# A Nanobody Against an Actinomycete Monooxygenase

The starting design was a 123-residue nanobody that sat against a largely helical surface of its target, an antibiotic biosynthesis monooxygenase from Actinomycetes. All structures and binding effects described here were computed, and none was tested experimentally.

Target sequence: MPVVYRVDKFQVPEAVRDEFWGHVRRTHEILRHQHGFLDDALLEQHSGPGRFNAVTIVRWSSEDDLPAARAAAEAGHRKAGFTPAAFFARTGIEADVANYVETTSG

Starting nanobody: EVQLVESGGGVVQPGGSLRLSCAASGFTLSSYHMYWYRQAAGIERELIAAITTSGTTYYVDSVKGRFTISRDNSENTMYLQMNSLRAEDTGLYYCARPLRPSDDSIYGSPLIWGQGTLVTVSS

Numbering is sequential along each chain, not by an antibody scheme, and residues belong to the binder unless labeled as the target's.

In CDR2, T52, S54 and T56 hydrogen-bonded to target D64, and T53 to target E63, which also touched H33 of CDR1. Y35, A50, T52 and Y58 surrounded target P67, while framework residue Y37 hydrogen-bonded to target R70 and E74. In CDR3, D104 formed a salt bridge with target R6, I106 touched target L31, and Y107 lay among target F10, T27, H77, P84 and F88. Each mutant was made from, and compared with, the best design so far, called the incumbent.

## The surface around target D64 and P67

With T52I in CDR2, the binder was predicted to hold the target less avidly. Threonine had hydrogen-bonded to target D64, whereas isoleucine only rested against target E63 and P67. Nearby, H33 and T53 lost their contacts with target E63, and Y35 left target P67. A new backbone hydrogen bond between S105 and target R70 apparently did not compensate.

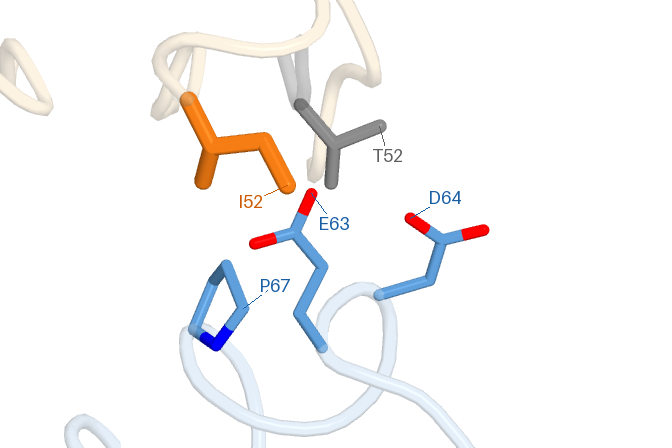
T52I beside target E63, D64 and P67, with the old side chain in gray, the new one in orange and target residues in blue. The close-ups each come from a single predicted structure, whose polar contacts are dashed; the description keeps to bonds found in a majority of the models.

When Y35D and S105N were modeled together, the complex was greatly destabilized. Y35 had lain against target P67, while S105 in CDR3 only grazed target R6 and R70. The mutant could not be placed reliably on the target. Exchanging a ring for a charge beside proline was a plausible cause, but the pair did not isolate it.

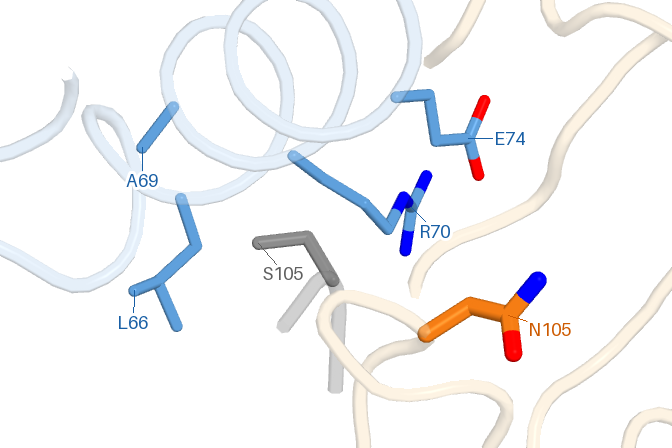
S105N with target L66, A69, R70 and E74.

Owing to S54L, the predicted complex weakened sharply. Leucine reached target M1 but gave up serine's hydrogen bond to target D64. T53 also lost its bond to target E63, and L47 its contact with target R70. A nonpolar side chain here seemed a poor partner for the acidic patch.

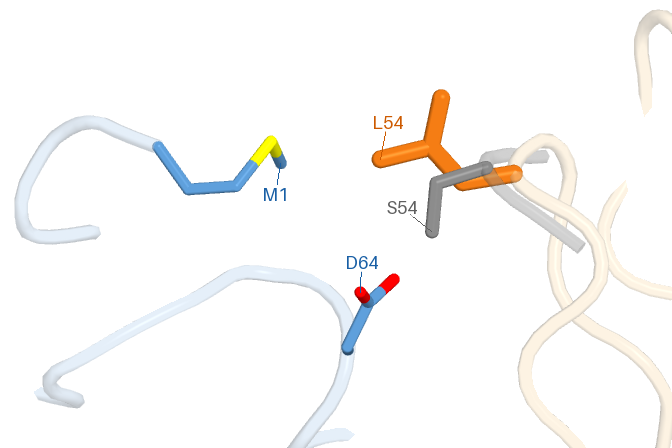
S54L with target M1 and D64.

The next model combined A50Y and S109D, which appeared to impair binding. Tyrosine extended alanine's contact from target P67 to A68, and aspartate kept serine's backbone hydrogen bond to target R70. Despite gains that included a salt bridge from E44 to target R78, packing was lost at Y37, L47 and T52. The larger ring may have crowded the interface, although the added charge could also have mattered.

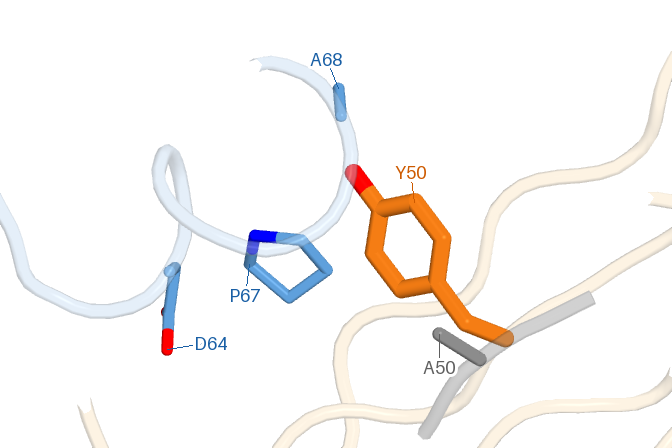
A50Y with target D64, P67 and A68.

Checked computationally, Y35L with A50L looked like a severe downgrade. Both original residues had touched target P67, and the mutant had no dependable binding orientation. Since leucine is hydrophobic, the result suggested that shape mattered here as well as nonpolar character.

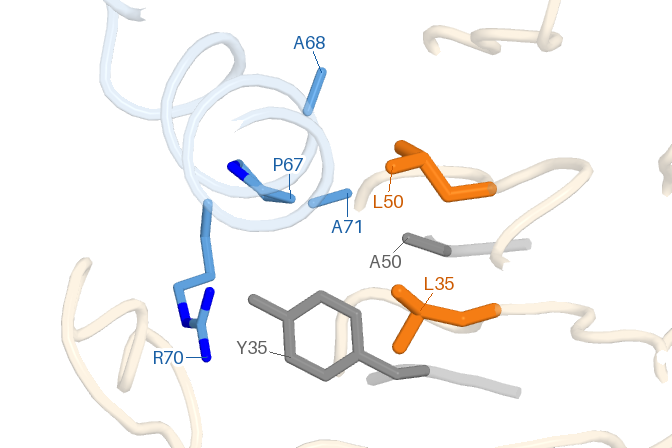
A50L and Y35L with target P67, A68, R70 and A71.

Following Y58F, predicted affinity rose above that of the incumbent. The ring still lay against target A68 and A71, though no longer against P67. Removing the hydroxyl may have suited these small nonpolar neighbors, but the contacts did not clearly explain the gain. This mutant became the incumbent.

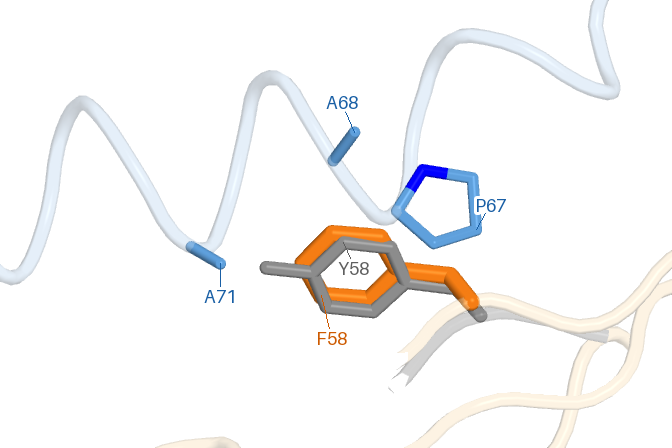
Y58F with target P67, A68 and A71.

## CDR1 and CDR2 at the acidic patch

With H33G, the binder was expected to bind less avidly. In the incumbent, histidine touched target E63 and P67 and hydrogen-bonded to the backbone of the former. Glycine made no lasting contact. Although F58 reached target P67, Y35 left it and Y107 left target H77, suggesting that the histidine ring also helped seat the binder.

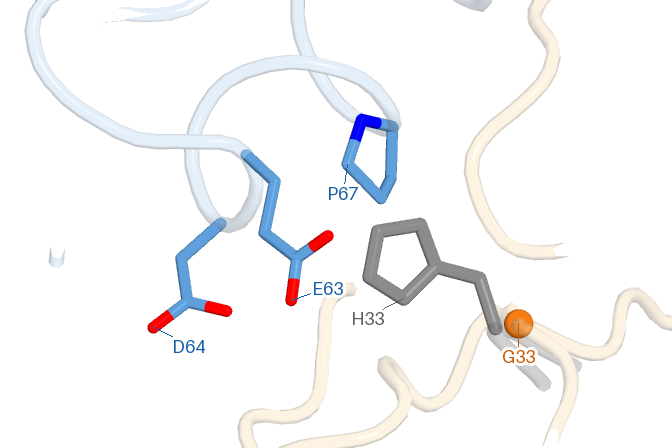
H33G with target E63, D64 and P67.

When T52R was modeled, the complex was strongly destabilized. Arginine formed a salt bridge with target E63 but abandoned the hydrogen bond to target D64, while H33 lost its hold on target E63 and Y35 on target P67. As with isoleucine, a larger side chain seemed to disturb a site suited to a small hydroxyl-bearing residue.

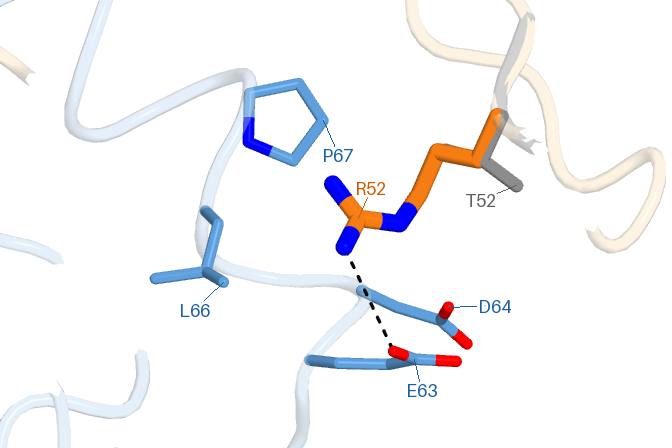
T52R with target E63, D64, L66 and P67, the old binder superimposed on the new pose.

Owing to Y35L and T53N together, the modeled complex weakened greatly. Position 53 only brushed target E63 before and after, whereas leucine failed to keep tyrosine's contact with target P67, which F58 now touched. The missing ring was the likelier cause, though neither mutation was tested alone.

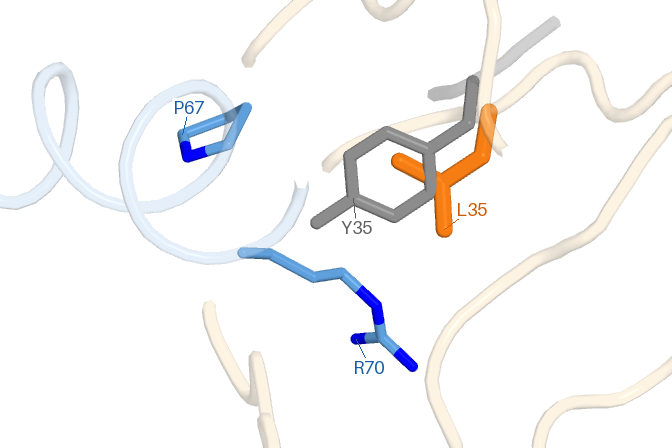
Y35L with target P67 and R70.

Modeled next was T56V, and it appeared to enhance binding. Valine has nearly the shape of threonine, with a methyl group in place of the hydroxyl. It stayed against target D64 without the hydrogen bond. Because T52 and S54 already bonded to that carboxylate, the hydroxyl may not have repaid the cost of shedding its water. T56V joined Y58F in the incumbent.

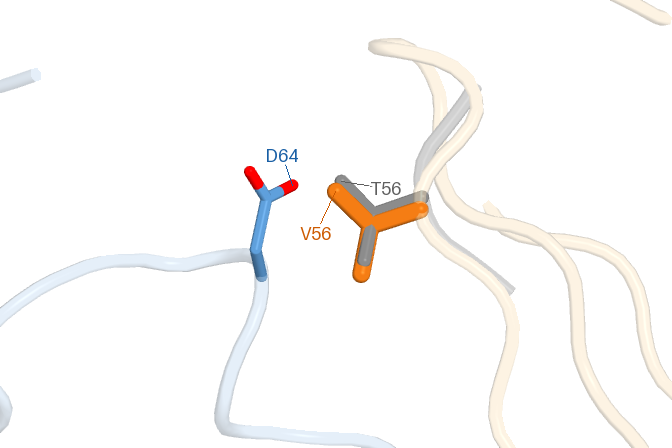
T56V with target D64.

Recomputed in this background, H33G looked like a major downgrade. Glycine again surrendered histidine's contacts with target E63 and P67. New contacts elsewhere, including a hydrogen bond from Y107 to target T27, apparently could not replace the ring.

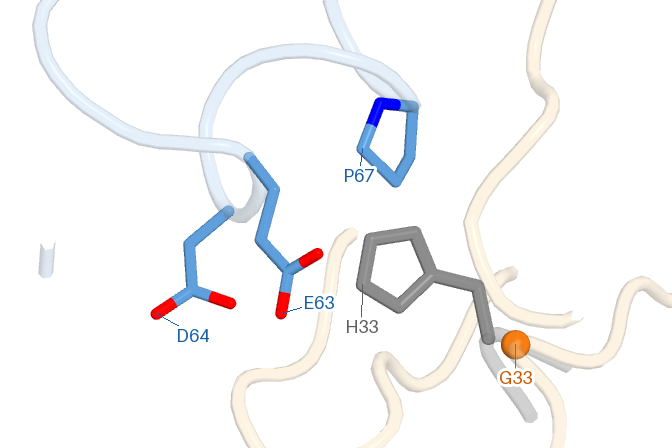
H33G shown with target E63, D64 and P67.

## CDR3 beside target R70

Following S109E, predicted affinity stayed near the incumbent's. Serine's backbone hydrogen bond to target R70 gave way to a glancing contact, and L47 left target A71, while I106 gained a backbone hydrogen bond with target H77. Placing an acid near arginine thus produced no salt bridge, and the mutation was not kept.

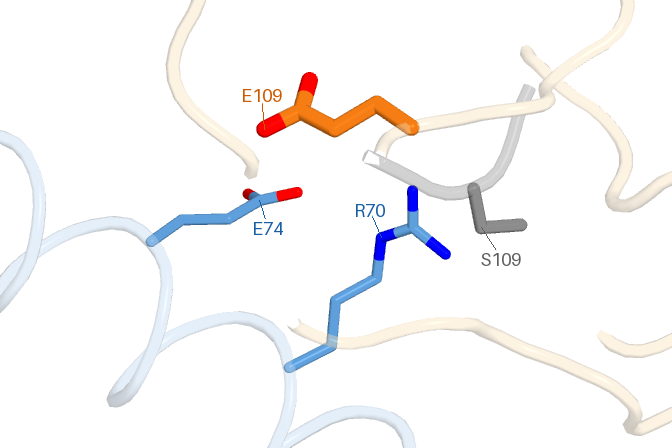
S109E with target R70 and E74.

With S105A, the binder was predicted to bind much as before. Serine had touched target V97, whereas alanine touched target R70, and I106 lost contact with target T27. The hydroxyl seemed dispensable, and the incumbent remained.

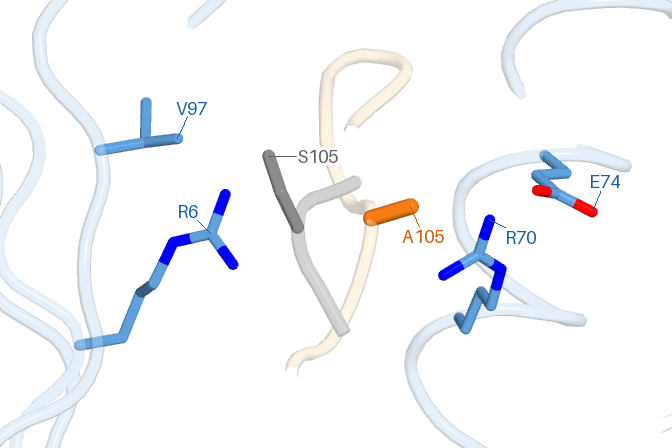
S105A with target R6, R70, E74 and V97.

## The loops facing target E63 to R70

When Y35E was modeled, the complex was severely destabilized. Tyrosine had covered target P67, but with glutamate no reliable arrangement emerged. This single mutation isolated the importance of position 35. An aromatic face can stack on proline, which probably explained why neither an acid nor leucine had served as a substitute.

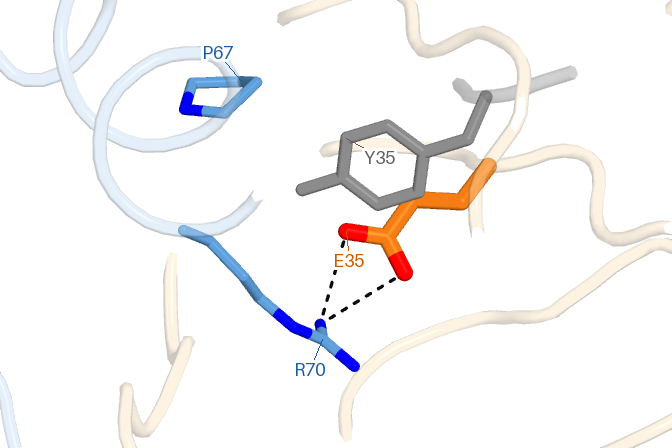
Y35E with target P67 and R70.

Owing to T52R combined with D103E, the computed complex weakened drastically. T52 had bonded to target D64, while D103 only skimmed target R6, R70 and N99. The mutant's placement was too uncertain to assign new contacts, but T52R had already been very damaging alone.

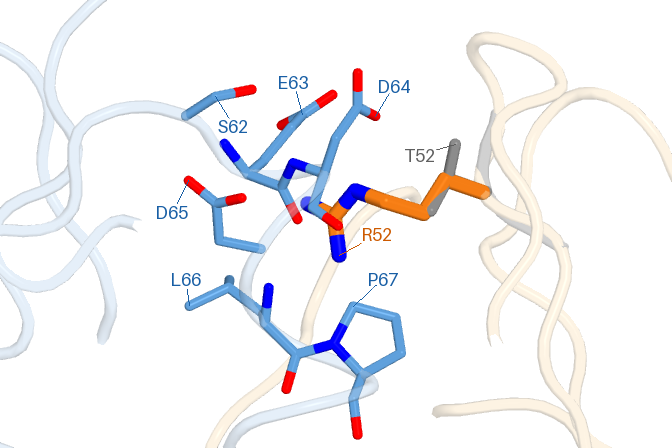
T52R with target S62, E63, D64, D65, L66 and P67, the mutant superimposed on the earlier design's pose.

Another model paired H33F with S54R, and together they appeared to enhance binding. Phenylalanine retained histidine's packing against target E63 and P67 without its hydrogen bond. Arginine replaced serine's hydrogen bond to target D64 with a salt bridge and also touched target M1, which leucine had reached only while losing the acid. F58 regained target P67, S105 made a backbone hydrogen bond to target R70, and Y107 reached target D8. Neither mutation could be credited alone, and both entered the incumbent.

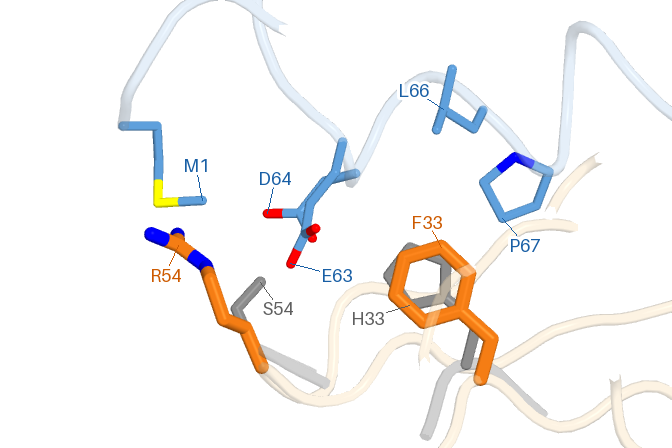
H33F and S54R with target M1, E63, D64, L66 and P67.

Checked by computation, S105P looked about neutral. Proline exchanged serine's hydrogen bonds with target R6 and R70 for packing against the latter. Y35 also reached target R70, while I106 left it and Y107 left target D8. The position again seemed tolerant, and the incumbent kept serine.

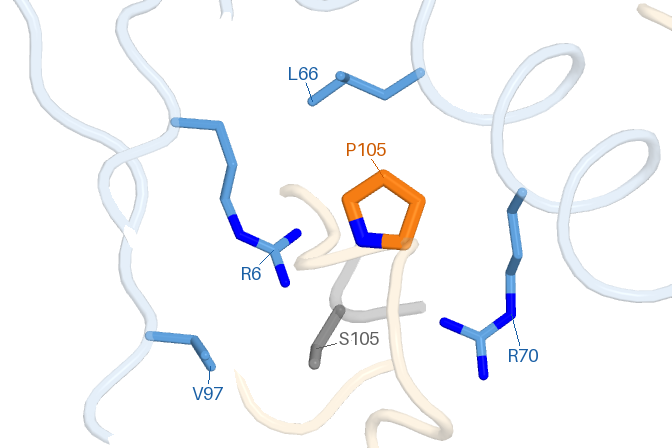
S105P with target R6, L66, R70 and V97.

Following F33Y, predicted affinity fell far below the incumbent's. Tyrosine kept phenylalanine's contacts, touched target L66 and hydrogen-bonded to the backbone of target E63. However, Y35 lost target P67 and T52 lost target D64. Accommodating the extra hydroxyl probably displaced more valuable interactions than it created.

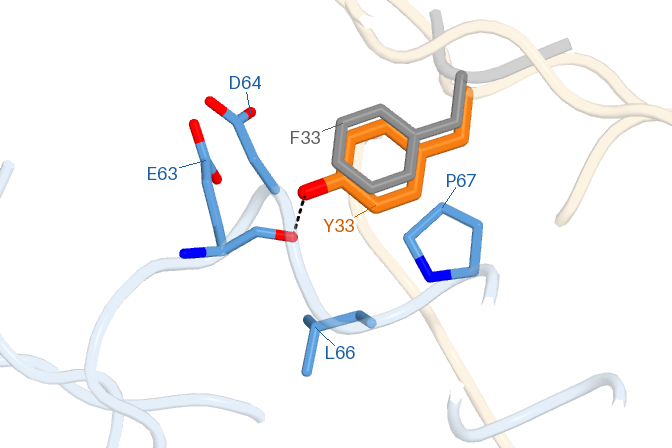
F33Y with target E63, D64, L66 and P67.

## The whole interface

The best design carried H33F, S54R, T56V and Y58F. It was predicted to bind far better than the starting nanobody, and its interface was modeled with confidence.

Final nanobody: EVQLVESGGGVVQPGGSLRLSCAASGFTLSSYFMYWYRQAAGIERELIAAITTRGVTFYVDSVKGRFTISRDNSENTMYLQMNSLRAEDTGLYYCARPLRPSDDSIYGSPLIWGQGTLVTVSS

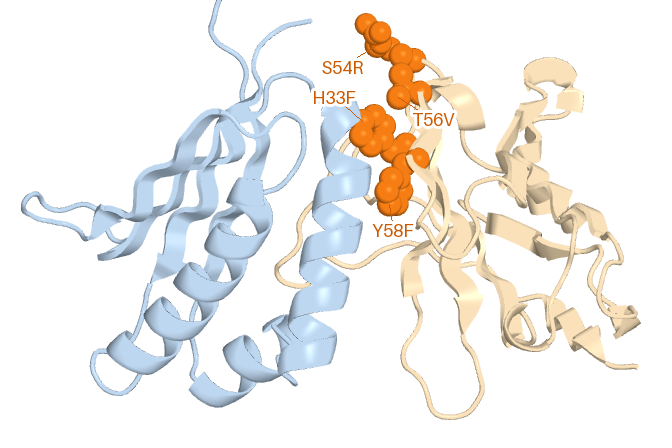
The final complex, with the target in pale blue, the binder in pale orange and side chains that differ from the start as orange spheres.

The predictions favored a close fit around target P67 and selective polar contacts with target D64. That meant tyrosine at 35, threonine at 52, and phenylalanine or histidine at 33. Position 54 did best when it engaged target D64, with arginine favored in combination with F33. Nonpolar valine at 56 and phenylalanine at 58 were preferred to their hydroxyl-bearing counterparts. Alanine remained the safest choice at 50, although larger residues were tried only in double mutants. Y37, I106 and Y107 supplied further contacts but were never varied, while 105 and 109 tolerated single substitutions without gain.

The predictions disfavored glycine or tyrosine at 33, loss of the ring at 35, isoleucine or arginine at 52, and leucine at 54. A new hydrogen bond or salt bridge did not pay when it came at the expense of the contacts made by Y35 and T52.